Designing a minibinder against a Pcc1-like KEOPS subunit

The target was the Pcc1-like subunit of the KEOPS complex from Thermoprotei. Its site combined a strand, running from Tyr2 to Lys9, with a neighboring helical face that included Leu56, Arg60, Leu63, Leu67, Asn71 and Leu74.

Target sequence: MYETKIIVKEIDERLIDTLYRSLLPEIMNPPNTKRSIAEIYRESDDITIIIRSKDLSSHRAALNTYLYLLNAVLSSINFLKSFHIDLDK

Starting binder: DDEVEKEDVEEEGNKFYAAVRAIKDGKEIYIEITIEAEEEDDEEEKEELEALAEEAAEKLEEIAKLFN

Modelled complex:
Amino acid sequence: MYETKIIVKEIDERLIDTLYRSLLPEIMNPPNTKRSIAEIYRESDDITIIIRSKDLSSHRAALNTYLYLLNAVLSSINFLKSFHIDLDK
Amino acid sequence: DDEVEKEDVEEEGNKFYAAVRAIKDGKEIYIEITIEAEEEDDEEEKEELEALAEEAAEKLEEIAKLFN
């Protein structure tokens, strides 16, 4: 059994809220629940993702999936800022 | 004030740690990963877990660079 904790800390609570709202559906409805499970927790300035897997291969796949999603969400937020479709000018 | 710092993967028993910190325009994001095997250490399994932690650390750095 393998466990990974991913903690994301950010002082902008709006970014934390966006990350949480974007990631929650994927964690609650994971594409593969047979060998891995995940949970997400939020506090005012951080998010904790916990991944537990039966074997290392499944754990690598799950970890890569959630890191990809994290990257995708952050890329989308940063893209909006670069076009001055600005959430907070 | 823009910077990205990647910390080297650290090992403590069955646990591997990696982290990055990025600062842009006075805003900071910090991402930390702890990877752990709950069962008895096998040296080969431990090497594979370390490799996963190194791979994760590289992905963390990529994510942090989005802030630059």

The 68-residue binder paired its fourth strand with the target strand and laid its helix against the helical face. All structures and binding effects here were computed, not measured. Mutations always refer to the binder, and the working design means the best one up to that point.

1. In the variant with Tyr30 to Asn and Glu55 to His, the predicted interaction was preserved. Strand position 30 stopped packing on target Lys9 but kept its backbone hydrogen bond there. On the helix, His55 traded a salt bridge with target Arg60 for a hydrogen bond to target Asn64. Binder Glu48 picked up Arg60, which may have compensated. Neither mutation was kept.

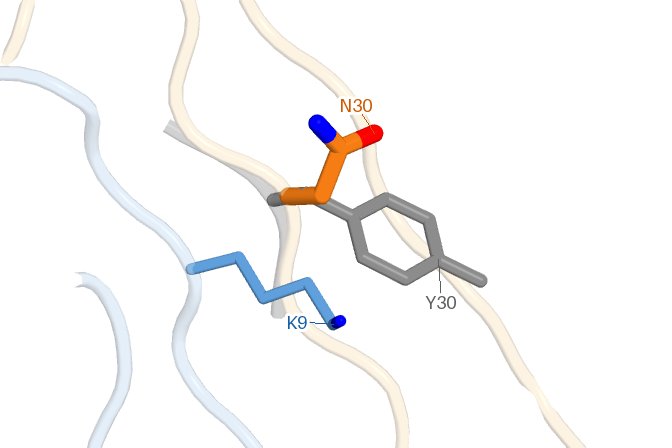
Tyr30 to Asn beside target Lys9, with the old side chain gray, the new one orange and target residues blue. Only one of the repeated predictions is pictured each time, with dashes for its possible hydrogen bonds; the text follows the consensus of the predictions, so the two can differ.

2. Computed for Phe16 to Arg, Lys27 to Leu and Ile35 to Ala: much weaker binding, with no reliable placement on the target. Ile35 had packed on target Thr4, Lys27 had sat near the like charge of target Lys81, and Phe16, on the third strand, had made no lasting contact. Lost packing or a disturbed binder core could have been responsible, but no single mutation could be blamed.

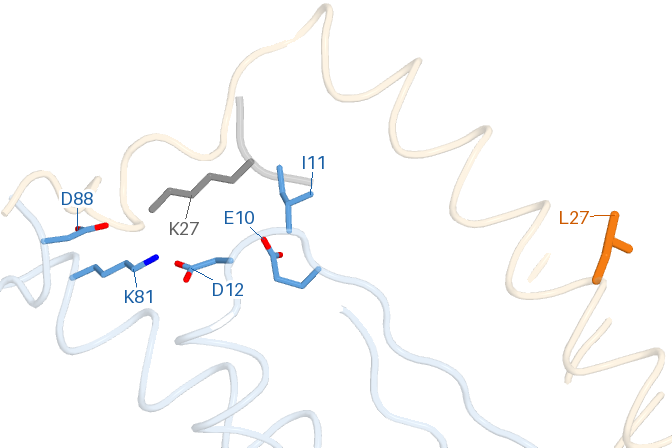
Lys27 to Leu, with the variant laid onto the earlier pose, near target Glu10, Ile11, Asp12 and Lys81.

3. With Tyr30 to Arg, Glu36 to Thr and Phe67 to Tyr, the binder was predicted to hold the target more firmly. Both strand positions kept their backbone bonds, and Thr36 removed a negative charge beside target Glu3. Tyr67, just past the helix, still packed on target Leu74 and added Leu15 and a backbone bond to Asn78. Less repulsion and more packing plausibly helped, and all three mutations entered the working design.

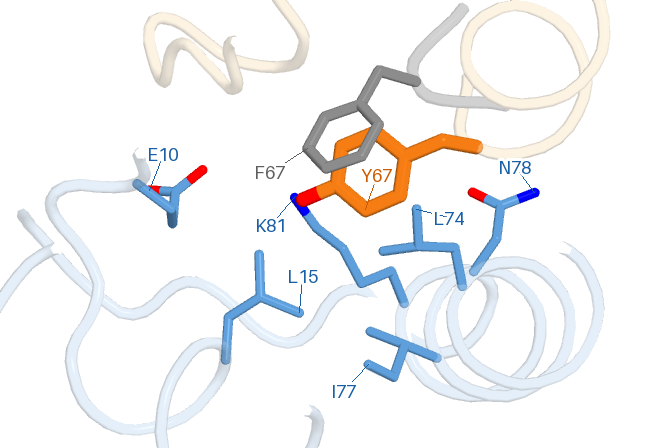
Phe67 to Tyr among target Leu15, Leu74 and Asn78.

4. Leu52 to Trp with Ile63 to Gln gave a binder predicted to bind far more weakly than the working design. On the helix, Trp52 reached target Leu56 and His59 as well as Arg60 and Leu63, while Gln63 hydrogen-bonded to target Asn71. However, binder Ile31, Ile33 and Lys59 lost packing on target Leu67 or Leu70. The added bulk or polarity may have unsettled that hydrophobic patch.

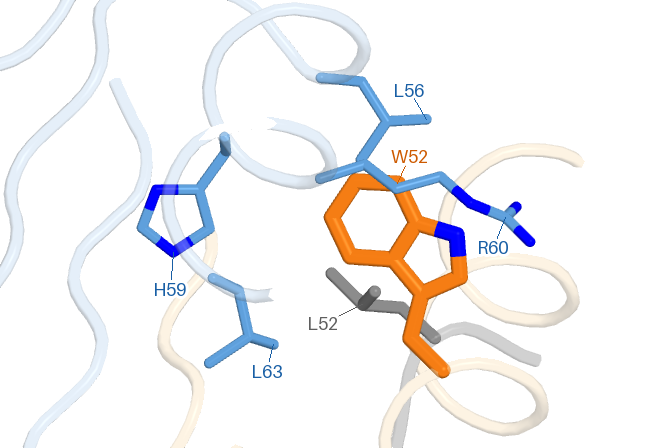
Leu52 to Trp against target Leu56, His59, Arg60 and Leu63.

5. With Ile29 to Leu and Glu32 to Lys, the modelled association seemed to improve. On the strand, Leu29 only grazed the target where isoleucine had packed on Val8 and Leu74. Lys32 kept its backbone bond to target Ile7 but gave up a salt bridge with Lys9. Binder Tyr67 shifted from target Leu74 to Glu10, and binder Leu66 gained target Asn71. These contacts did not readily explain the gain. Both mutations were carried forward.

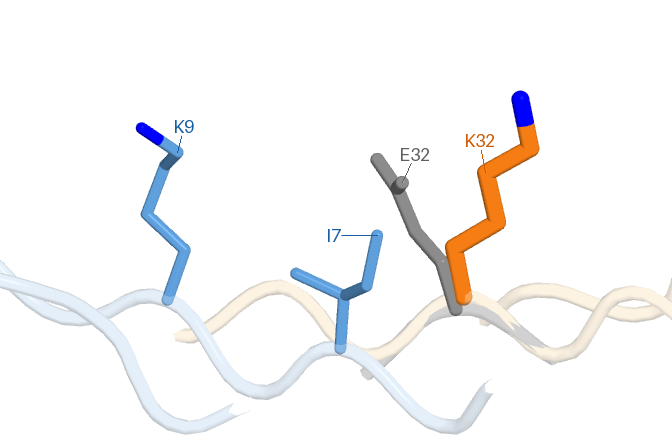
Glu32 to Lys beside target Ile7 and Lys9.

6. In the variant with Arg30 to Glu, Leu52 to Asp and Lys59 to Trp, the predicted interaction was weakened. Glu30 kept the strand pairing. Asp52 formed a salt bridge with target Arg60 but let go of Leu63, and Trp59, on the helix, spread across target Leu67, Tyr68 and Asn71. Binder Glu45 and Leu49 stopped packing on target Tyr2. The new contacts apparently could not make up for the lost packing.

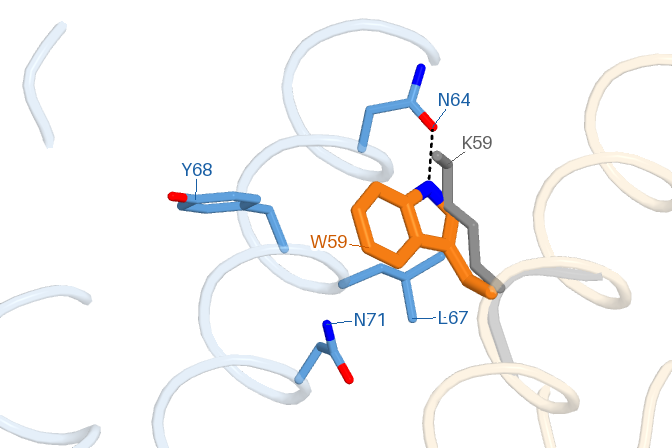
Lys59 to Trp near target Asn64, Leu67, Tyr68 and Asn71.

7. Computed for Glu28 to Asp, Glu45 to Tyr and Leu66 to Asn: essentially unaltered binding. Position 28, previously a marginal strand contact, gained a backbone bond to target Glu10 and packing on Ile11. On the helix, Tyr45 largely lost target Tyr2, and Asn66 swapped packing around target Leu74 for a hydrogen bond to Asn71. Gains and losses may have cancelled, and the working design stayed unchanged.

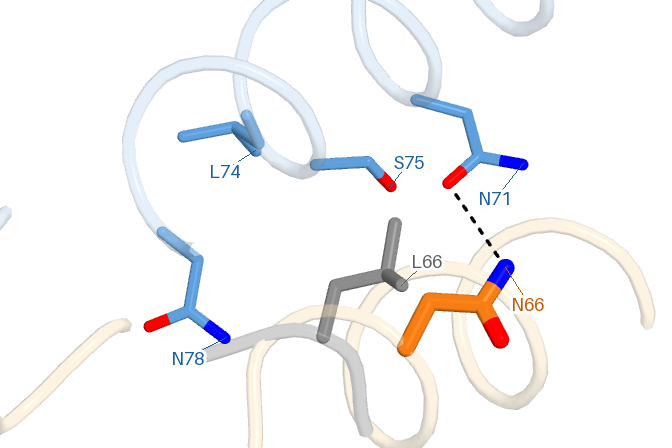
Leu66 to Asn near target Asn71, Leu74, Ser75 and Asn78.

8. With Ile35 to Tyr and Leu52 to Phe, the binder was predicted to hold the target much less firmly. Tyr35 packed on target Tyr2 instead of Thr4, and Phe52 reached the same four residues that tryptophan had. Meanwhile, binder Ile31 and Ile33 came off target Val8 and Ile6. One or both rings may have been too bulky for the strands to sit closely together.

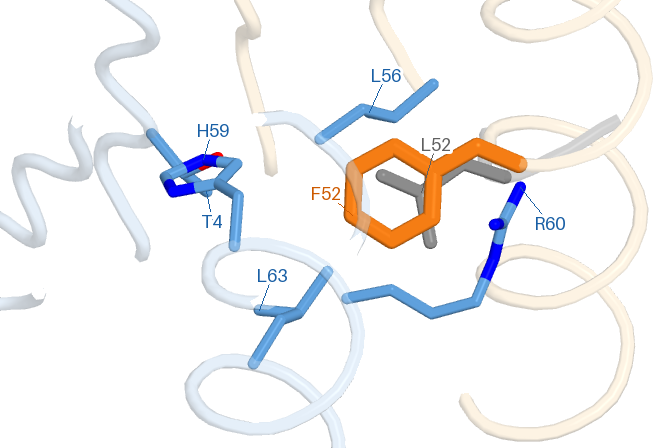
Leu52 to Phe among target Thr4, Leu56, His59, Arg60 and Leu63.

9. Ala56 to Glu, on its own, gave weaker predicted binding than the working design. This helix alanine had only brushed target Leu63 and Leu67, whereas glutamate packed on both. Placing a charge against two leucines probably cost more than the contact returned, and binder Leu49 also lost target Leu56.

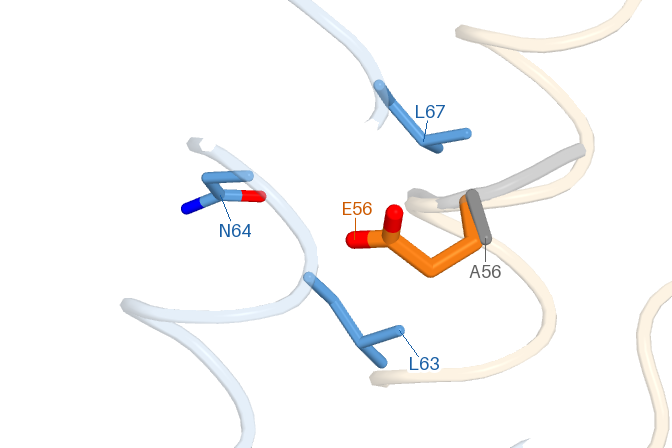
Ala56 to Glu facing target Leu63, Asn64 and Leu67.

10. With Arg30 to Tyr, Thr36 to Asp and Lys59 to Tyr, the modelled association seemed to deteriorate. Tyr30 regained packing on target Lys9. Asp36 kept its backbone bond but returned an acid to the position opposite target Glu3. Tyr59 held target Leu67 and lost Asn64, while binder Leu66 shed several contacts. Charge repulsion or a shifted helix could have contributed.

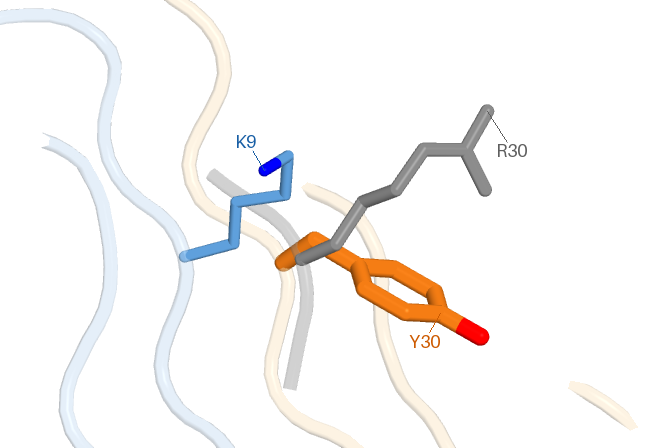
Arg30 to Tyr beside target Lys9.

11. In the Ile63 to Asp variant, the predicted interaction was weakened. Isoleucine had packed on target Leu67, Leu70 and Asn71, but aspartate kept only Asn71, adding a hydrogen bond. Binder Ile33 and Leu66 also lost packing. Together with the earlier glutamine variant, this suggested that a polar bond could not replace hydrophobic coverage here.

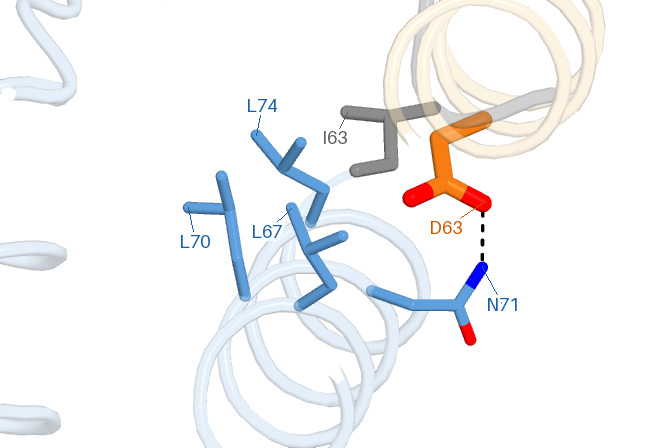
Ile63 to Asp near target Leu67, Leu70, Asn71 and Leu74.

12. Computed for Asp2 to Asn: tighter binding. Neither residue made lasting target contact from this N-terminal loop, and the only new interaction was a backbone bond from binder Asn68 to target Lys81. Removing a negative charge may have acted indirectly, but the contacts left the cause unclear. Asn2 joined the working design.

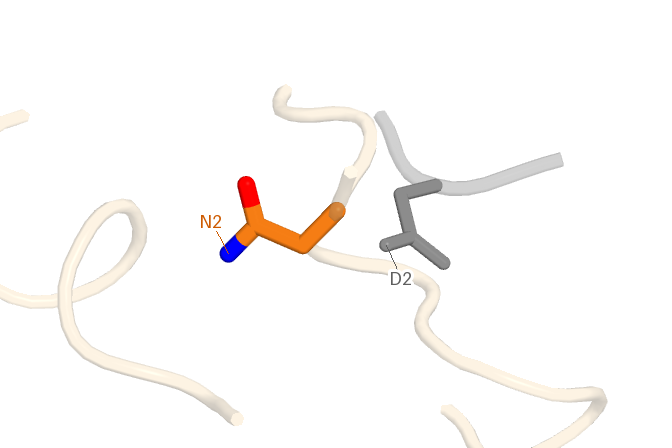
Asp2 to Asn, with no target residue close enough to draw.

13. With Glu38 to Phe, the binder was predicted to hold the target about as firmly. This loop position kept its backbone bond and packing with target Met1, and the ring added Tyr2 and Glu3. Extra contact at this edge of the site brought no evident benefit, so Glu38 stayed.

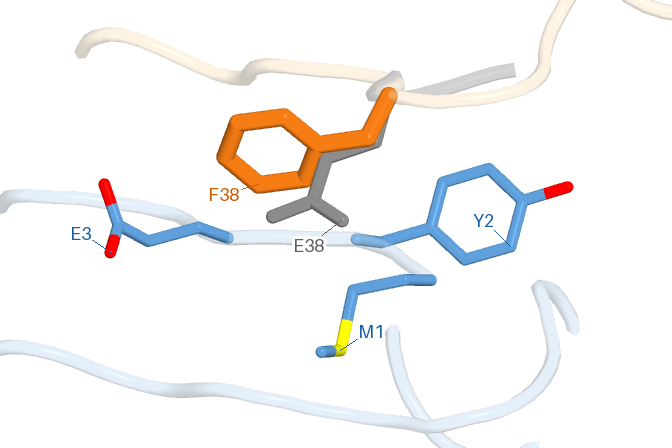
Glu38 to Phe beside target Met1, Tyr2 and Glu3.

14. Combining Glu55 to Leu, Leu60 to Phe and Tyr67 to Lys gave far weaker predicted binding than the working design. Leu55 could not keep the hydrogen bond to target Asn64, and Lys67 lost tyrosine's hold on target Glu10 and Leu15. Phe60 reached from the helix to target Ile6, Leu67 and Leu70, where leucine had hardly made contact, but binder Ile33 and Ile63 lost target Leu67. Both crowding and the lost tyrosine were plausible causes.

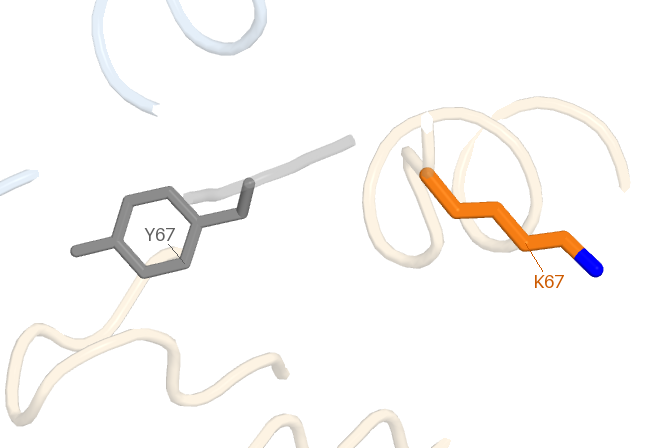
Tyr67 to Lys, with the old binder laid onto the new pose and no target residue close enough to draw.

15. With Glu48 to Gln and Leu66 to Ile, the modelled association seemed to deteriorate. Gln48, on the helix, still packed on target Leu56. Ile66 kept leucine's contacts and added target Ser75, though binder Asn68 lost its bond to target Lys81. Such small shifts did not clearly account for the decline.

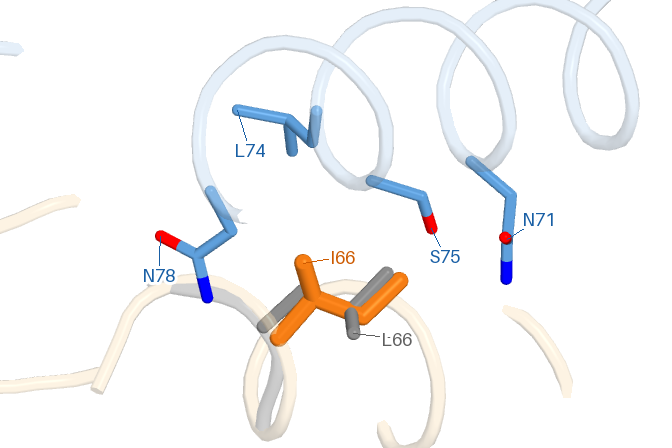
Leu66 to Ile near target Asn71, Leu74, Ser75 and Asn78.

16. In the Glu45 to Asp variant, the predicted interaction was preserved. The shorter acid kept the hydrogen bond to target Tyr2 but lost its packing there. As with tyrosine earlier, this helix position appeared tolerant, and Glu45 remained.

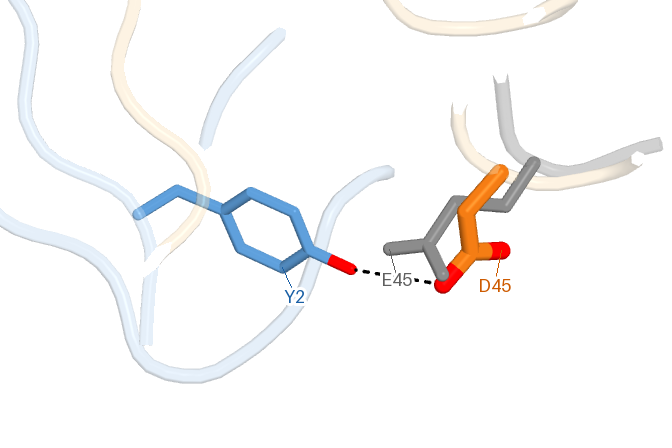
Glu45 to Asp beside target Tyr2.

The best design was variant 12, which carried Asp2 to Asn, Ile29 to Leu, Tyr30 to Arg, Glu32 to Lys, Glu36 to Thr and Phe67 to Tyr. Its predicted binding was far better than that of the start, with a confidently modelled interface.

Final binder: DNEVEKEDVEEEGNKFYAAVRAIKDGKELRIKITITAEEEDDEEEKEELEALAEEAAEKLEEIAKLYN

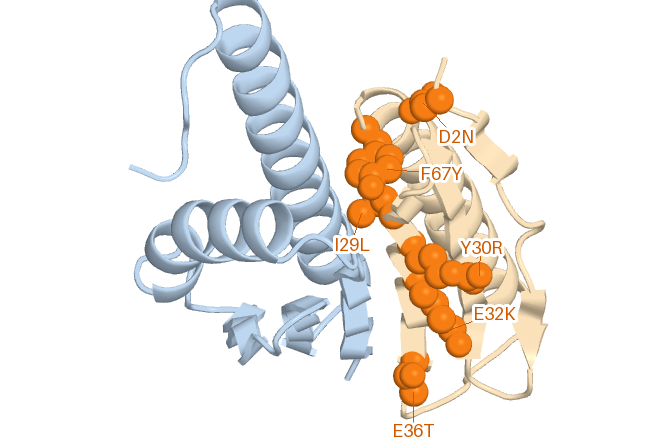
The final complex, with the target pale blue, the binder pale orange and side chains that differ from the start as orange spheres.

For this target, the predictions favored backbone pairing from binder positions 30, 32, 34, 36 and 38, with branched hydrophobic side chains at 31, 33 and 35 against target Val8, Ile6 and Thr4. On the binder helix, they favored Leu52, a small Ala56 and Ile63 over target Leu63 and Leu67, with Leu49 on target Tyr2 and Lys59 along target Asn64 and Leu67. Tyrosine at 67 and a neutral residue at 36 came with a gain, though only as part of a group. Positions 38 and 45 tolerated change.

The clearest things to avoid were acids at binder positions 56 and 63, facing the target's leucines. Aromatic rings at 35, 52, 59 and 60 also accompanied predicted losses, although none was tested alone. Overall, the predictions favored an intact hydrophobic seam over larger side chains or extra polar bonds.